The target is a DMP19 family protein from Actinomycetes, and the sequence shown may be only one domain of it.

Target: MDIWQLYGAYASPESRRPLSDEQRQLLAVCDLRQEVNSGGFDSYLRFWGADTASDALAIVGGALGEPWRQVLVEALGIFGTANPSTADERADVLNGAAEADDVLGLLDDRFFELENSHDADVALGQLAETLSPWPGSHTASPKRRFWGRKSD

Starting binder, a 69-residue minibinder: MSVYEFYFEMQLEIQKLLRKKSKETRKKFYKKKRKFKEIMKELSKNSNTEFSYDDLPEEMRKALKKLEK

Predicted structure:
Amino acid sequence: MDIWQLYGAYASPESRRPLSDEQRQLLAVCDLRQEVNSGGFDSYLRFWGADTASDALAIVGGALGEPWRQVLVEALGIFGTANPSTADERADVLNGAAEADDVLGLLDDRFFELENSHDADVALGQLAETLSPWPGSHTASPKRRFWGRKSD
Amino acid sequence: MSVYEFYFEMQLEIQKLLRKKSKETRKKFYKKKRKFKEIMKELSKNSNTEFSYDDLPEEMRKALKKLEK
Repeated sequence: MDIWQLYGAYASPESRRPLSDEQRQLLAVCDLRQEVNSGGFDSYLRFWGADTASDALAIVGGALGEPWRQVLVEALGIFGTANPSTADERADVLNGAAEADDVLGLLDDRFFELENSHDADVALGQLAETLSPWPGSHTASPKRRFWGRKSD
Repeated sequence: MSVYEFYFEMQLEIQKLLRKKSKETRKKFYKKKRKFKEIMKELSKNSNTEFSYDDLPEEMRKALKKLEK
């Protein structure tokens, strides 16, 4: 299963409502990956991605391995005992943490090494197939194929 | 499309482009994206207006074009 095509069908919180707990947890790992790969842990923590951080934390170790879970644990560890639930609250904590940029930079390096040493797209695609069926995902696929014919 | 759908489609394209870039280039882009986060946060608070690439600030559009090279 193409994990990013699947993820695109469930980008909004509303689109995830009919999903199981494990399906939401898998999409939360996609939230993590797309934010870190596009903007680093700074982007993940300061924006929407970390709204699903607890869901990602619940499944990422089993799905991708303990090193992936540990990087996420360490990134969230910047918040210490605080539990900022919104992007604004997370940004406020990060703005007050002088060492955050250096810590997150090292974690970004570890995350990139994990992405290079592990085919997470394949692993999550295989997990997504075991979690089938996905409500509404097949409808999106026909629309993509129609667009592909038009490009001929 | 909603701001959520646009944002995540933009993110997927950025990650695809950045996988081909050096560590230094990625980290430079991460710093630029940080500057745009406040704008993206405000967009995320909007209820359901249609959003497109042309609605992005000029600075963000320029940064995304640089990634394509």

All structures and binding outcomes described here are computer predictions, and nothing has been measured in the lab.

The Q11M+K23W+K37Y+K41T mutant was predicted to bind far more weakly than the starting design. On the binder's helix 1, Gln11 had hydrogen-bonded to the target's Gln34, Glu35 and Ser38, while Met11 only packed against Gln34. On helix 2, Trp23 swapped Lys23's salt bridge with Asp109 for a hydrogen bond and packing on Asp108, Asp109 and Phe112. Tyr37 moved from Arg46 to Ser43 and Phe47, and Thr41 lost Lys41's salt bridge with Asp88. Methionine cannot hydrogen-bond through its side chain as glutamine does, which may have contributed. The starting design remained the current lead.

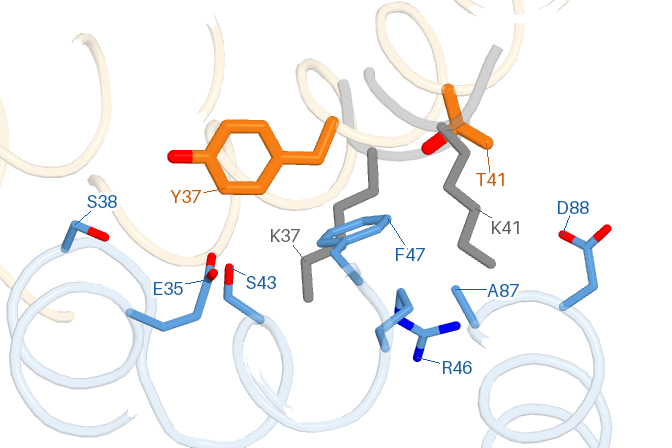
K37Y and K41T, with the old side chains in gray, the new ones in orange and target residues including Ser43, Arg46, Phe47 and Asp88 in blue. Dashes in these pictures mark polar contacts in a single prediction; the discussion ignores those that don't recur across predictions.

For the Y4R+Q11N mutant, predicted affinity increased. Both positions are on helix 1. Arg4 still packed on the target's Pro13 and Trp48, giving up only Tyr4's contact with Ser12. Asn11 kept the hydrogen bonds to Gln34 and Ser38 but not the one to Glu35, and it now packed on Ser38 too. Asparagine carries the same amide group as glutamine, so the polar match was probably preserved. Both mutations were carried forward in the new current lead.

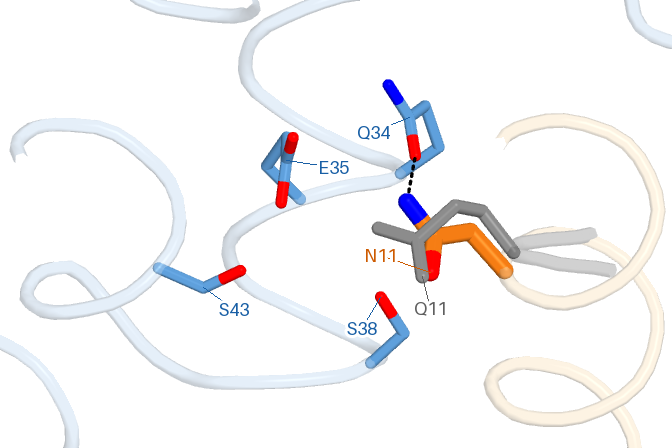
Q11N beside the target's Gln34, Glu35, Ser38 and Ser43.

Next came L12K+R26D+K27L+K33R, and computed binding went down sharply. In the current lead, Leu12 packed on the target's Trp4, Tyr7 and Gln34, and Arg26 on Phe112. Lys27 hydrogen-bonded to the backbone of Gly105 and formed a salt bridge with Asp109, while Lys33 hydrogen-bonded to Ser38. The mutant's binding pose was too uncertain to read any new contacts, so the loss can't be assigned to one mutation. The lead stayed put.

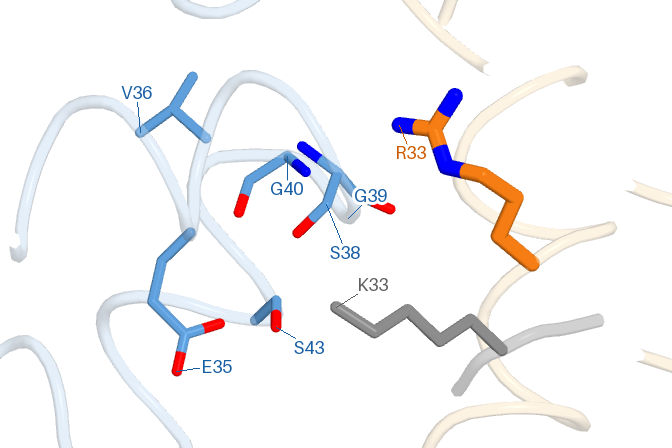
K33R laid onto the earlier design's pose, near the target's Glu35, Ser38 and Ser43.

The Q15H+K33H+K41F+Y53I mutant was predicted to weaken binding. Gln15, on helix 1, had packed on Trp4, Gln34 and Asn37 and hydrogen-bonded to Asn37; His15 kept only packing on Asn37. His33 lost steady contact with the target. Phe41 gave up the salt bridge with Asp88 but packed on Phe47, Trp48 and Ala87, and in the loop Ile53 packed on Phe146 as well as Trp147. The thinner contact at 15 may have mattered, though nothing isolates it. The lead was unchanged.

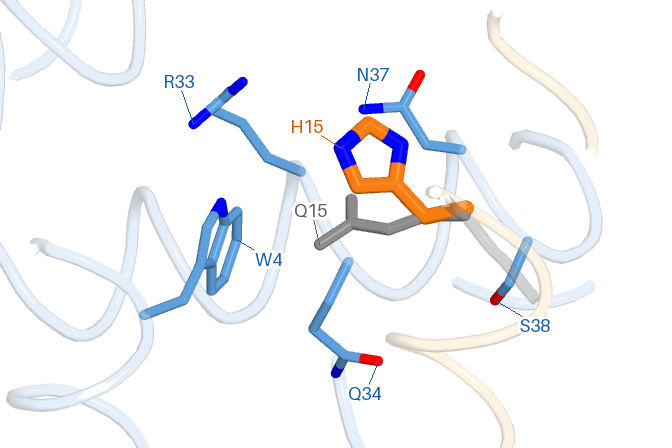
Q15H near the target's Trp4, Gln34, Asn37 and Ser38.

With M10L+E13Y+I14V, all on helix 1, predicted affinity was about the same. Leu10 lost Met10's packing on Phe146 and only grazed Trp147. Tyr13 packed on Phe146 and Trp147, just as Glu13 had, and Val14 held Ile14's place against Ser38. Valine is only slightly smaller than isoleucine, so little change there would be expected. None of the three was kept.

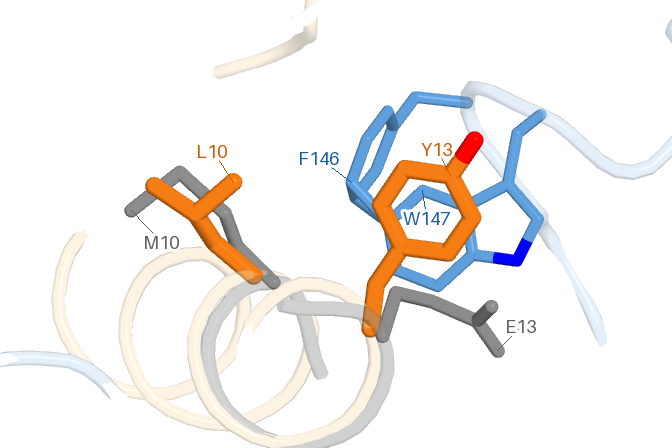
E13Y and M10L beside the target's Phe146 and Trp147.

The R4L+Y30N+K41R+S44Y mutant saw its computed binding go down. Leu4 kept Trp48 but lost Pro13. On helix 2, Tyr30 had packed on Ser38, Gly39 and Gly40 and hydrogen-bonded to the backbone of Val36; Asn30 reached only Gly39. Arg41 kept its contacts with Phe47 and Asp88 and added a hydrogen bond to the backbone of Arg46, while Tyr44 still packed on Trp48. The smaller, non-aromatic side chain at 30 is a plausible weak point. The lead held.

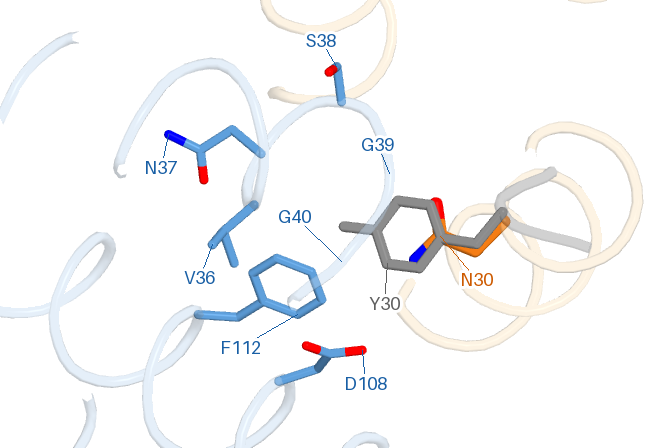
Y30N near the target's Val36, Ser38, Gly39 and Gly40.

E9F+N11S+E13V+Y30N was predicted to weaken binding by a wide margin. Phe9 and Val13 had no steady contact with the target, whereas Glu9 had packed on Phe146 and Glu13 on Phe146 and Trp147. Ser11 merely brushed Gln34, Glu35 and Ser38, losing Asn11's hydrogen bonds, and Asn30 again kept only Gly39. Serine is probably too short to replace asparagine's contacts at 11, but the four mutations came together. The lead didn't change.

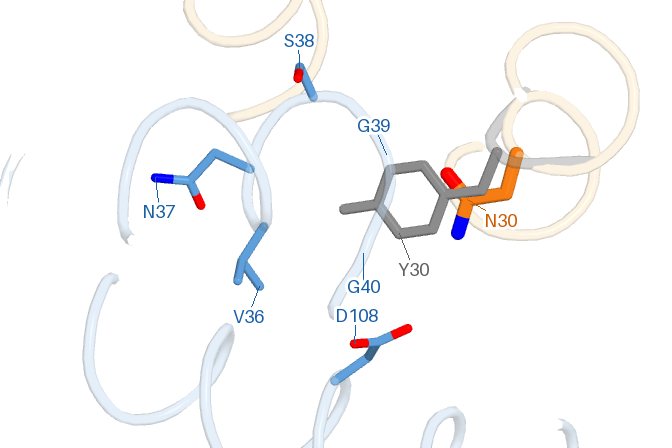
Y30N near the target's Val36, Asn37, Ser38, Gly39 and Gly40.

In the M1Q+Y30S mutant, predicted affinity decreased. Gln1 grazed the target's Arg144 just as Met1 had. Ser30 packed only on Gly39, losing Tyr30's contacts with Ser38 and Gly40 and its hydrogen bond to the backbone of Val36. With so little altered at position 1, the loss of the aromatic ring at 30 is the likelier cause, though the pair was not separated. The lead stood.

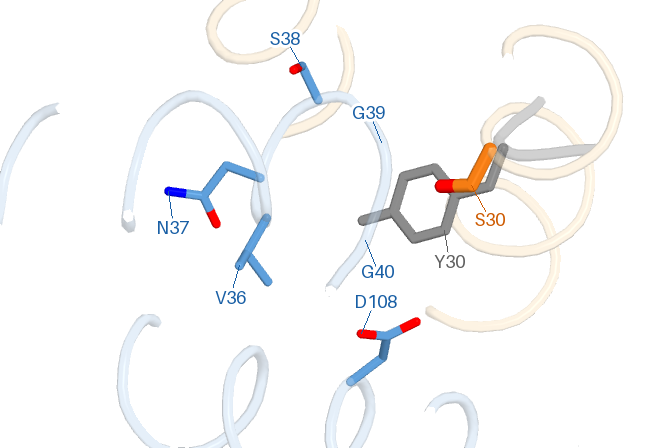
Y30S near the target's Val36, Ser38, Gly39 and Gly40.

The L18H+K27Q+K33N+K41R mutant was predicted to bind less well. His18 only touched Asn37 lightly, where Leu18 had packed on Ser38. Gln27 lost both the salt bridge with Asp109 and the hydrogen bond to the backbone of Gly105, and Asn33 barely met Ser38. Arg41 kept Phe47 and Asp88 and gained a hydrogen bond to the backbone of Arg46. The whole pose also shifted, so the contacts don't single out a cause. Nothing was carried forward.

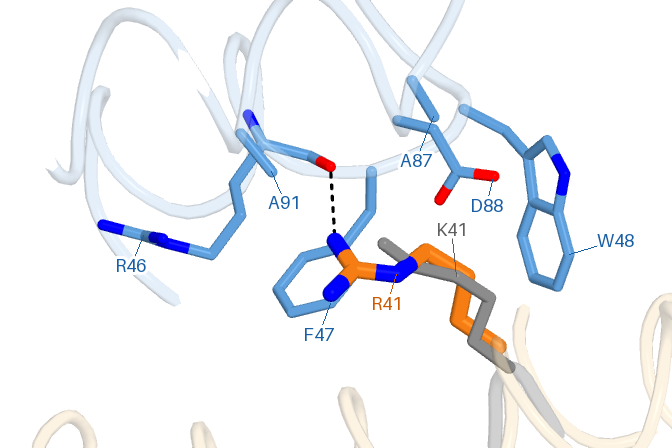
K41R beside the target's Arg46, Phe47, Trp48 and Asp88.

Computed binding went down heavily for N11L+R19T+Y53F+E68R. Leu11 packed on the target's Gln34, Glu35 and Ser38 but had no hydrogen bonds to offer them. Thr19 lost Arg19's salt bridge with Asp121. Phe53 packed on Phe146 and Trp147, and on helix 3 Arg68 kept packing on Trp147 without Glu68's hydrogen bond. A greasy side chain facing polar residues at 11 probably hurt, as may the lost charge pair at 19. The lead remained.

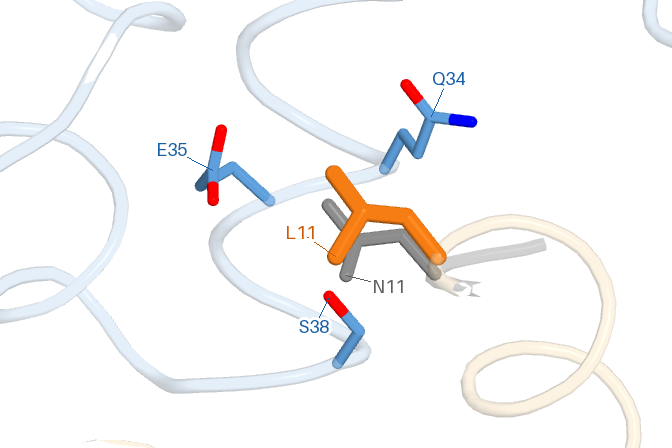
N11L beside the target's Gln34, Glu35 and Ser38.

R4K+I14T+L17P+K33R was also predicted to weaken binding. Lys4 kept Trp48 but not Pro13, Thr14 only skimmed Ser38, and Pro17 lost Leu17's packing on Trp147. Arg33 still packed on Ser38 and hydrogen-bonded to its backbone. Proline tends to disrupt helices, so L17P, within helix 1, is a reasonable suspect, but not a proven one. The lead was retained.

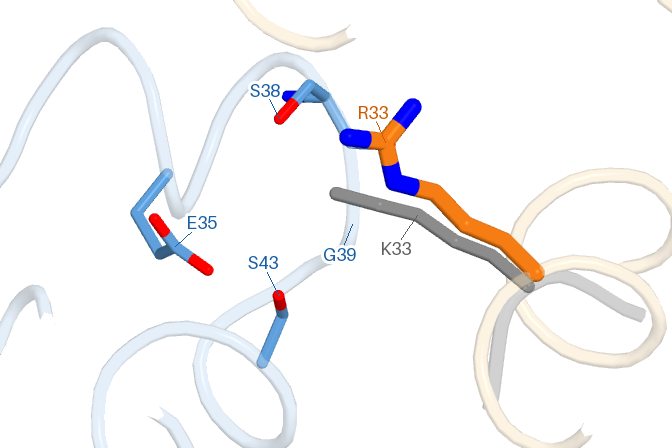
K33R near the target's Glu35, Ser38, Gly39 and Ser43.

The L12W+L18R+Y30I+K37M mutant had a much lower predicted affinity. Before the change, Leu12 packed on Trp4, Tyr7 and Gln34, Leu18 on Ser38, and Tyr30 on Ser38, Gly39 and Gly40, while Lys37 paired with Asp42 and packed on Ser43. The new pose was too uncertain to show what replaced any of this, so the cause stays open. The lead was kept.

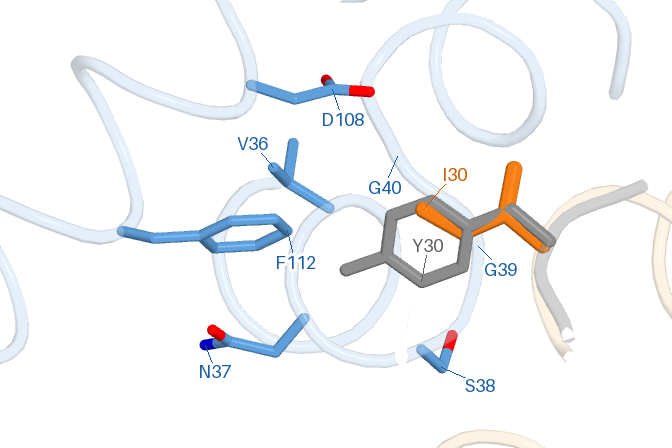
Y30I near the target's Val36, Ser38, Gly39, Gly40 and Phe112.

For I14Q+Y53V, predicted binding weakened. Gln14 barely met Ser38, where Ile14 had packed, and Val53 only grazed Trp147, where Tyr53 had packed. Both positions lost nonpolar or aromatic contact, which probably explains at least part of the drop. The lead was unaltered.

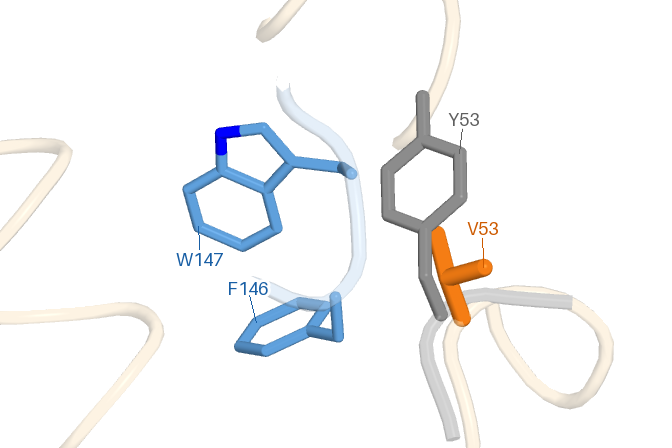
Y53V beside the target's Phe146 and Trp147.

The F8I+E13K+R34L+Y53W mutant came out level with the current lead in predicted affinity. Ile8 packed on the target's Tyr7 and Ala11 instead of Gln34 and Trp48. Lys13 and Trp53 had no steady contact. Leu34 gave up Arg34's salt bridges with Asp42 and Asp101, but also removed a positive charge close to Arg46; those effects may have partly cancelled. The lead stayed.

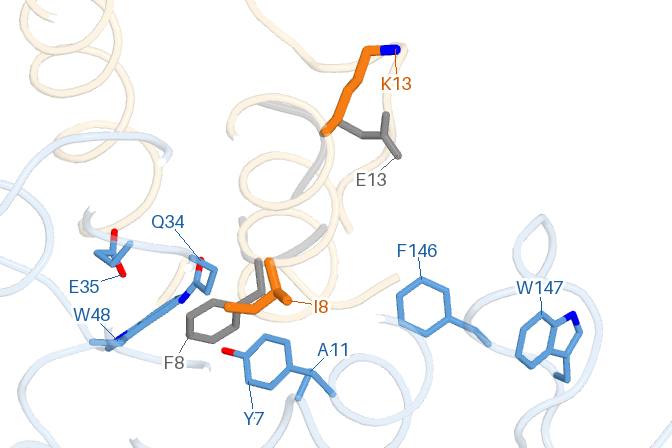
F8I and E13K near the target's Tyr7, Ala11, Trp48, Phe146 and Trp147.

F8I+E13Y+I14V, all on helix 1, was predicted to strengthen binding. Ile8 lightly touched Tyr7, Ala11 and Gln34, Tyr13 packed on Trp147, and Val14 still packed on Ser38. Elsewhere, Glu68 lost its contacts with Trp147. The contacts don't explain the gain, since they look no richer than before. All three mutations entered the new current lead.

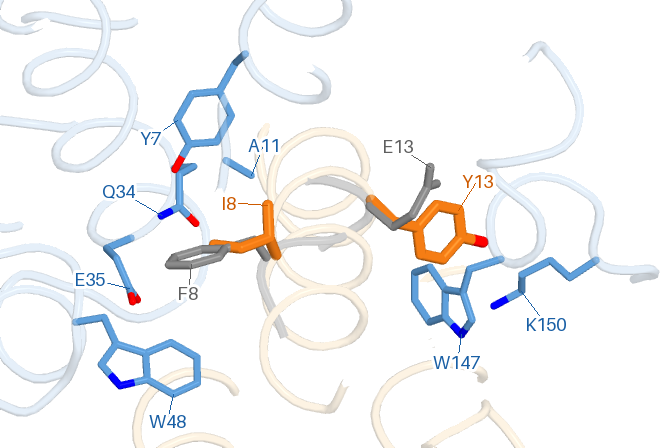
F8I and E13Y near the target's Tyr7, Ala11, Gln34 and Trp147.

With K23N+Y30F+K41Y+Y53W, computed binding went up. Asn23 replaced Lys23's salt bridge with a hydrogen bond to Asp109 and packed on Phe112. Phe30 kept Ser38, Gly39 and Gly40 and added Asn37 and Phe112. Tyr41 lost the salt bridge with Asp88 but packed on Phe47, Trp48 and Ala87. Trp53 had no steady contact. Broader aromatic packing at 30 and 41 is a likely contributor. All four mutations were carried forward.

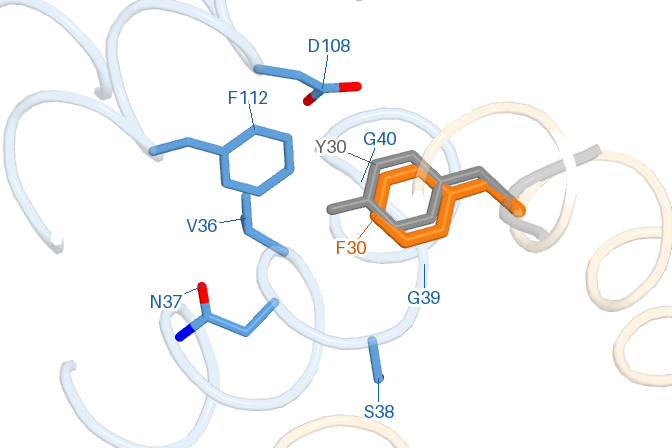
Y30F near the target's Asn37, Ser38, Gly39, Gly40 and Phe112.

The Q15M+K33E+I39E+M40L mutant had a higher predicted affinity. Met15 gave up Gln15's hydrogen bond to Asn37 but packed on Trp4, Gln34 and Asn37. Glu33 only brushed Ser38 and Gly39, much as Lys33 had brushed Ser38. Positions 39 and 40 had no steady target contact before or after, so the contacts say nothing about their part. Methionine's nonpolar side chain probably suits Trp4. All four mutations joined the lead.

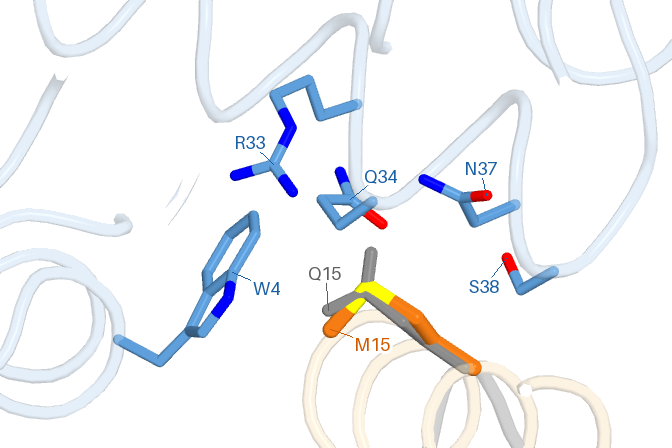
Q15M near the target's Trp4, Gln34, Asn37 and Ser38.

L12K+Y13F+K27E+K45E left predicted affinity about where it was. Lys12 only grazed Trp4, where Leu12 had packed on Trp4 and Tyr7, and Phe13 lost Trp147. Glu27 sat close to Asp108 and Asp109 in place of Lys27's salt bridge, and Glu45 lost the one with Asp88. Like charges should repel, so the contacts don't explain why binding held up. The lead was not replaced.

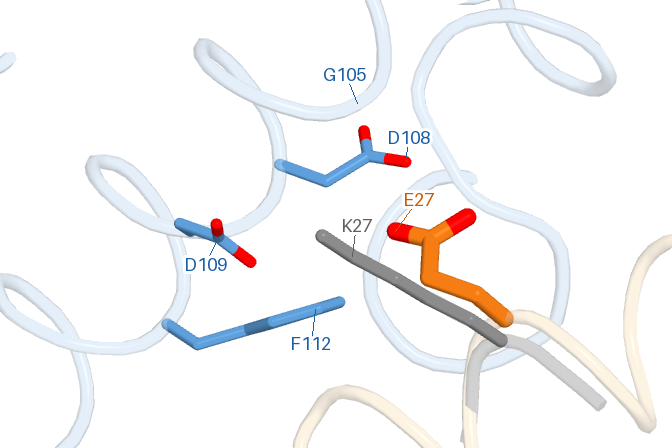
K27E near the target's Gly105, Asp108, Asp109 and Phe112.

The best design overall was therefore the Q15M+K33E+I39E+M40L mutant, which also carries every mutation accepted before it. Its predicted binding is far stronger than the starting design's.

Final binder: MSVREFYIEMNLYVMKLLRKKSNETRKKFFKKERKFKEELYELSKNSNTEFSWDDLPEEMRKALKKLEK

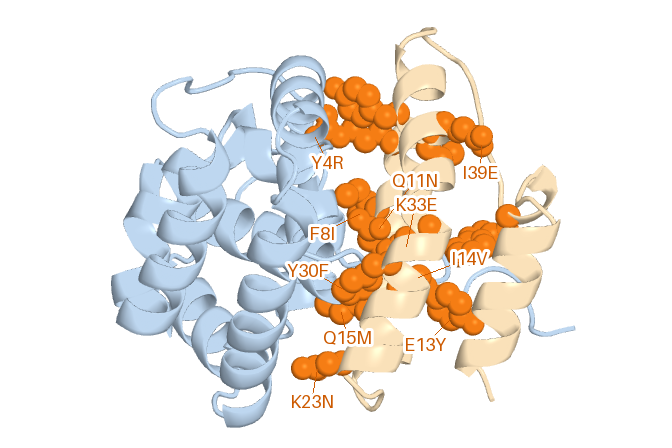
The whole final complex, with the target in pale blue, the binder in pale orange and the side chains that differ from the start as orange spheres.

What do the predictions favor against this target? At position 11, a side chain that can hydrogen-bond to Gln34, Glu35 and Ser38: asparagine was in a winning mutant, while methionine, leucine and serine all appeared in much weaker ones. At 30, a large aromatic for Ser38, Gly39 and Gly40: phenylalanine did well, whereas asparagine, serine and isoleucine came only with losses. At 15, methionine against Trp4 looks better than histidine. At 14, a small nonpolar residue such as valine seems safer than threonine or glutamine.

Position 41 is less clear. Tyrosine on Phe47 and Trp48 came with a gain, but phenylalanine made similar contacts in a losing group. Arginine at 4, packed on Pro13 and Trp48, fared better than leucine or lysine, again always in company. Tyr7, which contacts Glu35, Ser43, Phe47 and Trp48, was never mutated, so keeping it is simply the cautious choice.

Positive charges facing Asp42, Asp88, Asp101, Asp109 and Asp121 make sensible salt bridges, but R34L and K27E+K45E sat in groups that broke even, so no single pair looks indispensable. The things to avoid are greasy or very short side chains at 11, small or non-aromatic ones at 30, and, more tentatively, proline within helix 1.